# Shaping a minibinder against a VOC domain protein

Our target is a VOC domain-containing protein from Novosphingobium.

Target sequence: MDILSGIFHHGTIVDNLEDAMADITCATGVTWSPIRAFDPLRVWTPEGGRGEAWLRVAYSRPGPIRFELVETPKGTPYDVLRTGDNSHIGVWVDNVGDALDLLCAQGWQVLIAGASPRHRYGSMAYIRRENGPVIELVGKEIAPMLEEWWG

The site spans a helical stretch, a set of strands and nearby loops. Facing it is a helical minibinder of 94 residues.

Starting binder: SMSAQELLKKLIKLLVKALKKAKDEEAKEIVERLLNYLVNIYNAAFDDDYDIDEEVKKFKELLKELYKKDGDKEIYEEIMELFEEFVEEIKKER

Co-folded model of the target and the binder:
Amino acid sequence: MDILSGIFHHGTIVDNLEDAMADITCATGVTWSPIRAFDPLRVWTPEGGRGEAWLRVAYSRPGPIRFELVETPKGTPYDVLRTGDNSHIGVWVDNVGDALDLLCAQGWQVLIAGASPRHRYGSMAYIRRENGPVIELVGKEIAPMLEEWWG
Amino acid sequence: SMSAQELLKKLIKLLVKALKKAKDEEAKEIVERLLNYLVNIYNAAFDDDYDIDEEVKKFKELLKELYKKDGDKEIYEEIMELFEEFVEEIKKER
């Protein structure tokens, strides 16, 4: 499997979304999608099962590879992603469950997903190995919705 | 017969079309909420702790609200038909 062929974003959890957007625009000249709120986003983790998170998100413009900035309060299942520099690489996959069958067999571990393994993780999953990078697998079935949002 | 994933993709494309045709900001908000419900239903559909029937009811109620605002019978019926098929596939997979 060539996971790197589908890279479409570098994501970072930030303390203040508007401040981070302005700083990156100042440094790079990118513009941003409208801010989208997920209130709530339903999630699953191995330790906690079903849970909810609350996110405010923006993607940089133009693509094809974008910055993603995520503002989220502490104290939700999304805290599992507060590791290292709070960042991840986002990757399109045809099917999250199929990708994870292969990647988990190679020692990747799920941090948080849209649904449980019994339900094929839903439309996204965050994974890592030990102290390696965090990778977000995103199912292509939701790409038309995201592309309409970020332009 | 299409899988739930394939039906989800078709429904998202149809709702994106509805978003582009929305007549005012209120209609756009309704379509955005429908998209969020749809993805949440897909992701939650197999979770024993969630009442999928209640979420399905909420999606249908919101879709009827959109129809009342824009009067587009053809897009309403097309979305409803695909959504019913989507729910049926999800329940088969439970």
């Amino acid at each position: 499997m060539d996971i790197l062929s589908g890279i479409f974003h570098h994501g970072t959890i930030v303390d203040n979304l508007e401040d981070a957007m302005a700083d990156i625009t100042c440094a790079t000249g990118v513009t941003w999608s409208p801010i989208r709120a997920f209130d709530p986003l339903r999630v699953w983790t191995p330790e906690g099962g079903r849970g909810e998170a609350w996110l405010r998100v923006a993607y940089s413009r133009p693509g094809p590879i974008r910055f993603e900035l995520v503002e989220t309060p502490k104290g939700t299942p999304y805290d599992v992603l507060r590791t290292g520099d709070n960042s991840h690489i986002g990757v399109w996959v045809d099917n999250v469950g199929d990708a994870l069958d292969l990647l988990c067999a190679q020692g990747w571990q799920v941090l948080i997903a849209g649904a449980s393994p019994r339900h094929r993780y839903g439309s996204m999953a965050y994974i890592r190995r030990e102290n390696g990078p965090v990778i977000e697998l995103v199912g292509k079935e939701i790409a038309p919705m995201l592309e309409e949002w970020w332009g | 017969s299409m899988s739930a994933q394939e039906l989800l993709k078709k429904l998202i494309k149809l709702l994106v079309k509805a978003l582009k045709k929305a007549k005012d900001e209120e209609a756009k908000e309704i379509v955005e909420r429908l998209l969020n419900y749809l993805v949440n239903i897909y992701n939650a559909a197999f979770d024993d702790d969630y009442d999928i029937d209640e979420e399905v009811k909420k999606f249908k109620e919101l879709l009827k609200e959109l129809y009342k605002k824009d009067g587009d019978k053809e897009i309403y019926e097309e979305i409803m038909e695909l959504f019913e098929e989507f729910v049926e596939e999800i329940k088969k997979e439970r």

The target's helical stretch presents Pro144, Met145, Glu148 and Trp149. Its strands carry Arg36, Phe38, Arg42 and Arg50, and a loop offers Arg118 and His119. Every structure and every effect on binding here is computed rather than measured. We compare each design with the running best, initially the starting binder.

## Along the target's helical stretch

Applied to this binder, Ile12Lys + Leu35Met + Glu55Asp is predicted to be detrimental to binding. Originally, Ile12 in binder helix 1 rests against target Ile142, Pro144 and Met145, Leu35 in helix 2 meets target Met145, and Glu55 in helix 3 forms a salt bridge with target Arg42. The variant cannot be placed reliably. A charge against a nonpolar patch is a plausible cause, but the mutations are not separated.

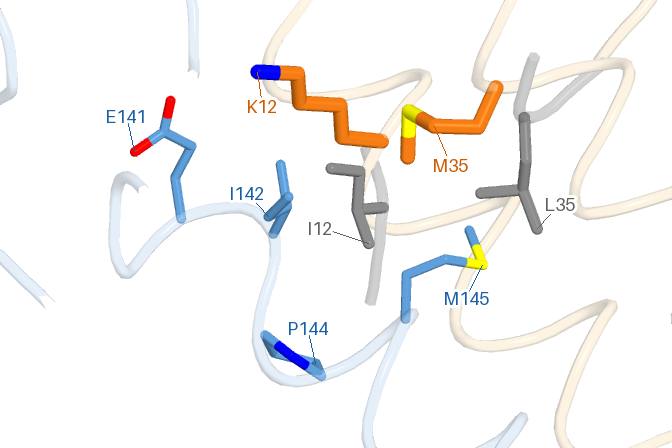
Ile12Lys + Leu35Met near target Ile142, Pro144 and Met145, with old side chains gray, new ones orange and target residues blue. The close-ups each come from a single predicted structure, whose polar contacts are dashed; a bond that most other predictions lack is treated as absent in the text.

Next, Ile12Arg + Val16Ile + Glu55Asn seems to hurt predicted binding. Binder Val16 originally lies against target Pro144 and Glu148, and the new contacts are too uncertain to describe. Position 12 again becomes charged, but position 55 also loses its charge, so we cannot assign blame. We keep the starting binder.

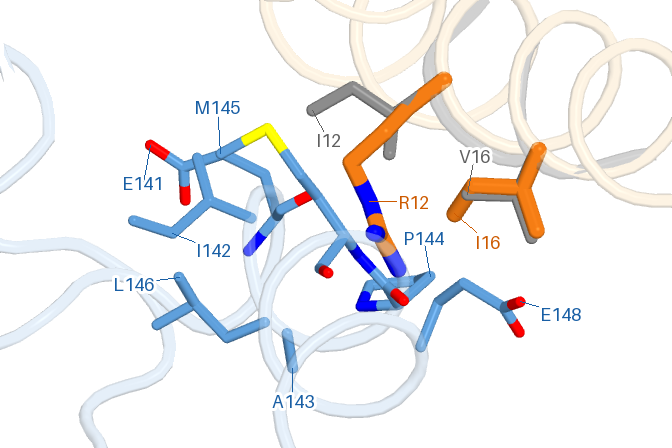
Ile12Arg + Val16Ile, laid onto the earlier design's pose, near target Ile142, Pro144, Met145 and Glu148.

## Where helix meets strand

In the modelled complex, Glu32Phe is an affinity-enhancing change. The glutamate in binder helix 2 has no stable partner, whereas phenylalanine nestles against target Arg36, Phe38 and Trp149. A ring probably suits these aromatic neighbors and the arginine's flat face. Binder Glu25 and Glu29 also gain salt bridges to target Arg36, while binder Gln5 loses its hydrogen bonds. We carry Phe32 forward.

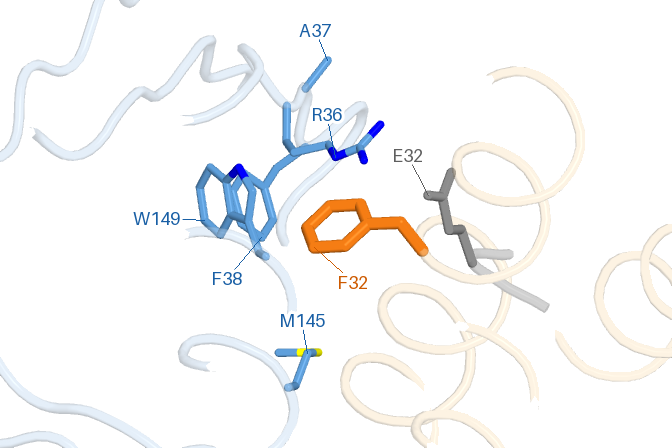
Glu32Phe beside target Arg36, Phe38 and Trp149.

With Leu19Tyr + Lys20Arg + Ala44Asn, predicted binding is far above the running best. Leucine touches only target Glu148, while tyrosine also reaches Met145 and Trp149 and hydrogen-bonds to Arg36. Binder Arg20 adds a salt bridge to the lysine's contact with target Glu148, and binder Asn44 only grazes the strands. We keep all three without crediting any one.

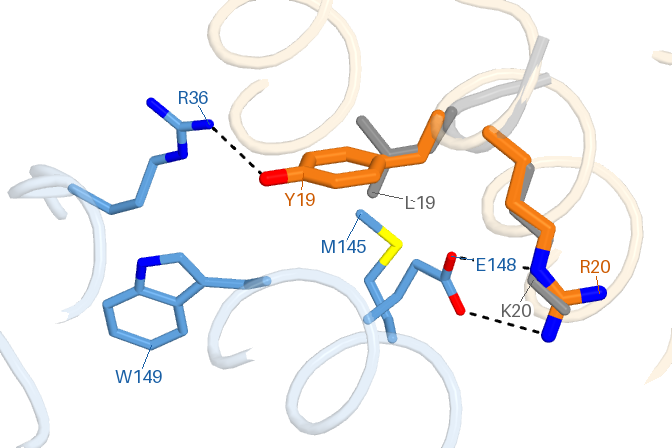
Leu19Tyr + Lys20Arg beside target Arg36, Met145, Glu148 and Trp149.

## The target's Ala115 loop and Arg42

Asn43Val is predicted to be strongly detrimental. The asparagine in binder helix 2 sits against target Ala115. Valine keeps that contact and adds target Gly122, while binder Asp49 loses its salt bridge to target Arg50. Perhaps a branched, nonpolar side chain fits poorly beside the loop's backbone, though the local contacts don't explain so large a drop.

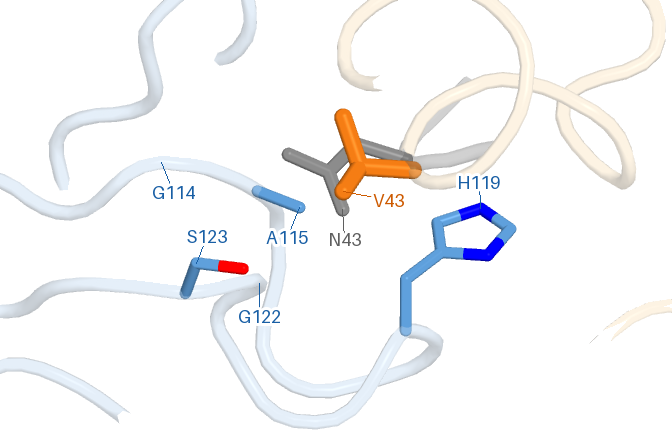
Asn43Val near target Ala115, Gly122 and Ser123.

Now Glu55Asp alone: it seems to help predicted binding, and we keep it. Both acids form a salt bridge with target Arg42, so the contacts leave the gain unexplained. Notice that this mutation was also in our first design: a losing combination can hide a useful change.

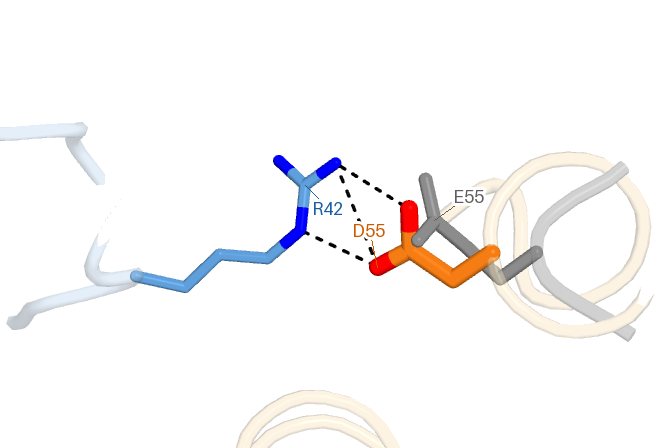
Glu55Asp beside target Arg42.

## Around the target's Arg36

For the binder in this complex, Glu25Lys sharply reduces computed affinity. Glutamate, in binder helix 2, pairs with target Arg36, while lysine finds no lasting contact. Binder Glu29 picks up a salt bridge to that arginine, apparently without compensating for the reversed charge.

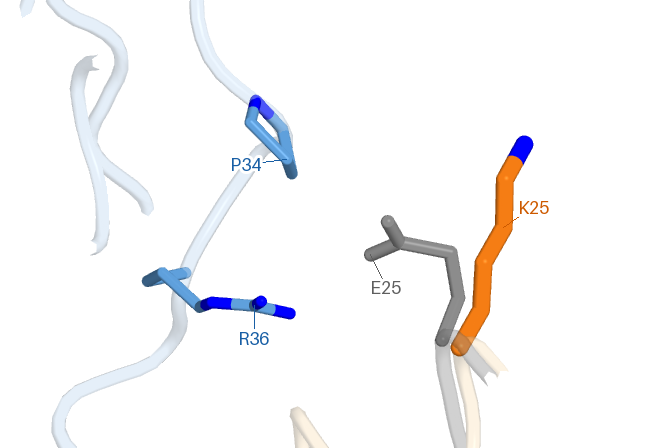
Glu25Lys near target Pro34 and Arg36.

Glu25Gln puts predicted binding far below the running best. Glutamine is similar in size and still hydrogen-bonds to target Arg36, but the salt bridge is gone, as is the contact between binder Tyr50 and target Arg42. Together, these two designs suggest that position 25 needs the negative charge itself.

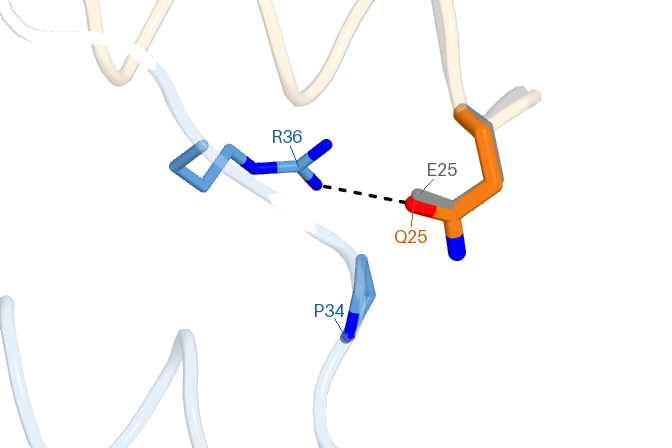
Glu25Gln near target Pro34 and Arg36.

Applied one helical turn along, Glu29Asn is predicted to be neutral. Old and new side chains both merely brush target Arg36, so this acid appears more dispensable than its neighbor. The running best stands.

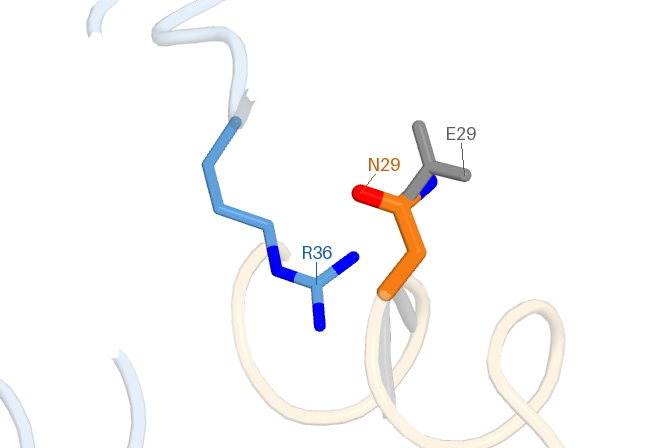
Glu29Asn near target Arg36.

Turning to Tyr19Asp, predicted binding seems about unchanged. Aspartate stays against target Met145 and Glu148, but loses target Trp149 and the hydrogen bond to Arg36, and puts a like charge beside Glu148. The contacts don't explain this tolerance, which cautions us against crediting tyrosine for the earlier gain. Tyr19 stays.

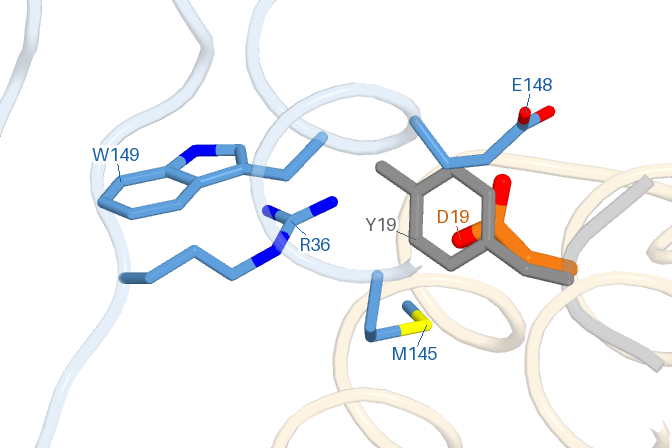
Tyr19Asp among target Arg36, Met145, Glu148 and Trp149.

## Beside the target's Pro40

In the modelled complex, Asn36Ser is an affinity-reducing change. Asparagine, in binder helix 2, leans on target Phe38 and hydrogen-bonds to the backbone of Pro40. Serine hardly reaches either, so it is probably too short for the job.

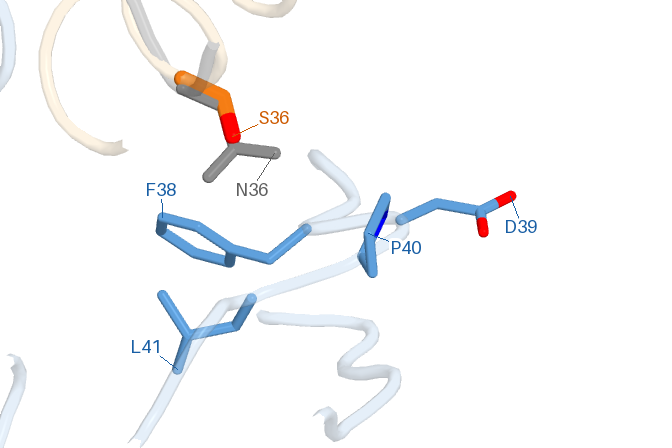
Asn36Ser beside target Phe38 and Pro40.

With Tyr37Lys, predicted binding is sharply down. The binder's tyrosine only skims target Asp39 and Pro40, and lysine holds no consistent contact. Elsewhere, binder Ile12, Asn43 and Asn44 lose touch with target Ile142, Gly122 and Arg42, respectively. The ring may help seat the binder, or added positive charge may be unwelcome near the arginine-rich strands. We keep neither mutation.

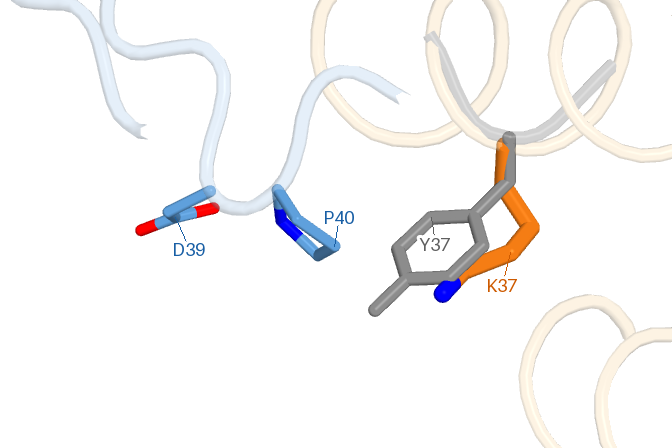
Tyr37Lys near target Asp39 and Pro40.

## The target's His119 loop and the strands

Glu25Ile + Glu29Gln + Phe46Ile is predicted to be highly detrimental. In the running best, Phe46, in a binder loop, lies against target His119 and hydrogen-bonds to it through the backbone. The variant gives no trustworthy arrangement to inspect. Removing binder Glu25's charge could be enough, given the earlier designs, so we cannot judge Ile46 separately.

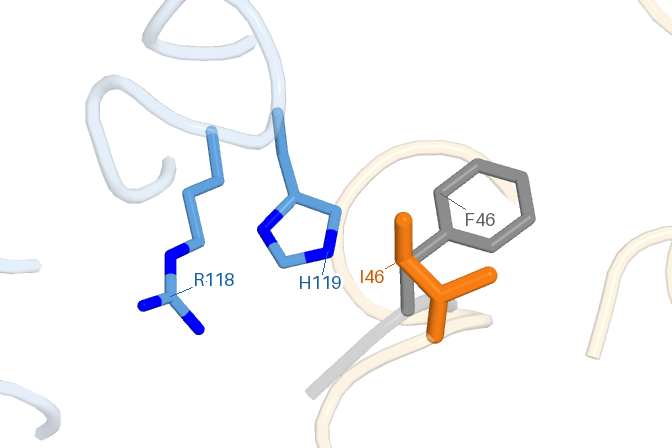
Phe46Ile beside target Arg118 and His119.

Then Phe46Leu: it seems to help predicted binding. Leucine retains target His119 and extends both packing and backbone hydrogen bonding to Arg118. Binder Ala45 gains a backbone hydrogen bond to target His119, although binder Ile12, Val31 and Asn43 lose some contact. The smaller side chain may let the loops settle together. This becomes the running best.

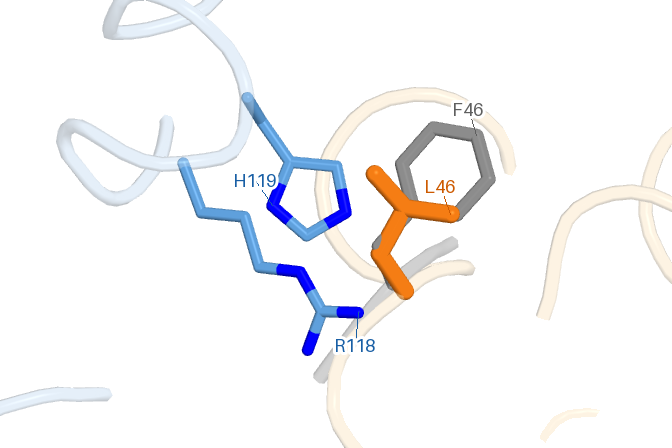
Phe46Leu beside target Arg118 and His119.

For this binder, Tyr37Phe is computed to be affinity-neutral. Phenylalanine rests on target Pro40, which tyrosine only grazes. Set beside the lysine result, this suggests that the hydroxyl is dispensable while the ring, or its lack of charge, matters. We retain Tyr37.

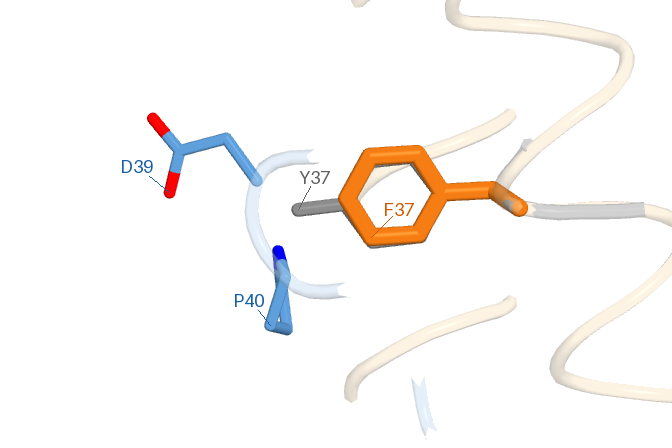
Tyr37Phe near target Asp39 and Pro40.

With Phe32Met, predicted binding falls far below the running best. Methionine still meets target Arg36 and Trp149, but trades Phe38 for Met145. Binder Asn36 also loses target Phe38, and binder Asn40 loses its hydrogen bonds to the backbone of target Pro40 and Arg42. Hydrophobicity alone seems insufficient, and the rigid ring may hold helix 2 in position.

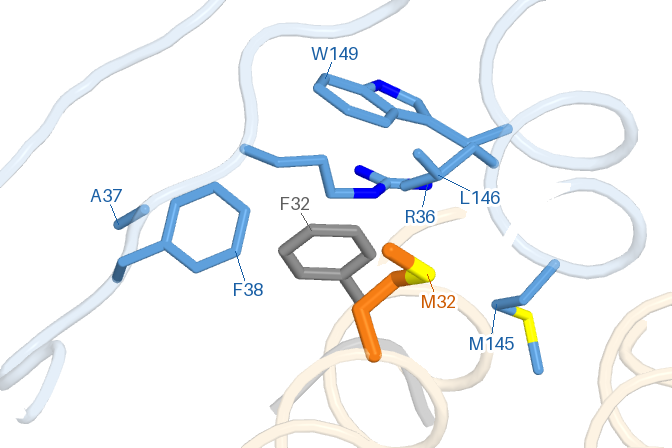
Phe32Met among target Arg36, Phe38, Met145 and Trp149.

## The whole interface

The best design overall carries Leu19Tyr + Lys20Arg + Glu32Phe + Ala44Asn + Phe46Leu + Glu55Asp. It is predicted to bind far better than the start, with a confidently modelled interface.

Final binder: SMSAQELLKKLIKLLVKAYRKAKDEEAKEIVFRLLNYLVNIYNNALDDDYDIDEDVKKFKELLKELYKKDGDKEIYEEIMELFEEFVEEIKKER

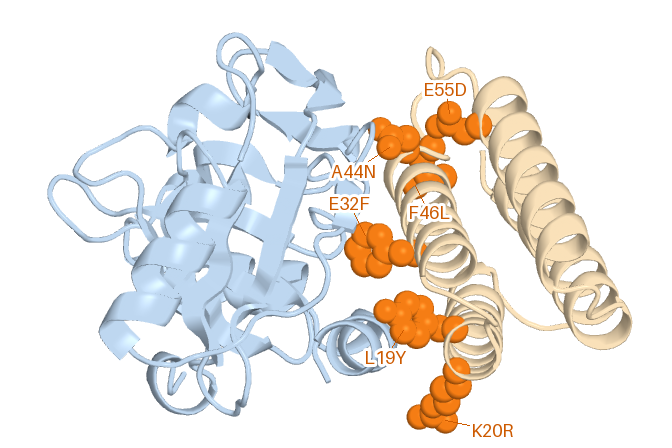
The final complex, with the target pale blue, the binder pale orange and side chains that differ from the start as orange spheres.

So what does this target want? Along binder helix 2, the predictions favor an aromatic ring at 32 against target Arg36, Phe38 and Trp149, and a negative charge at 25 to pair with that arginine. They also favor asparagines at binder positions 36 and 43, and accept tyrosine or phenylalanine at 37.

Beyond that helix, they prefer leucine at binder position 46 against target Arg118 and His119, and aspartate at 55 opposite target Arg42. Binder Val16, Tyr19 and Arg20 cover the target's helical stretch, although position 19, like 29, tolerates a change.

The predictions argue against removing the binder's charge at 25, exchanging its ring at 32 for methionine, shortening 36, or placing lysine at 37 or valine at 43. More tentatively, since it appears only in combinations, they also disfavor a positive charge at 12.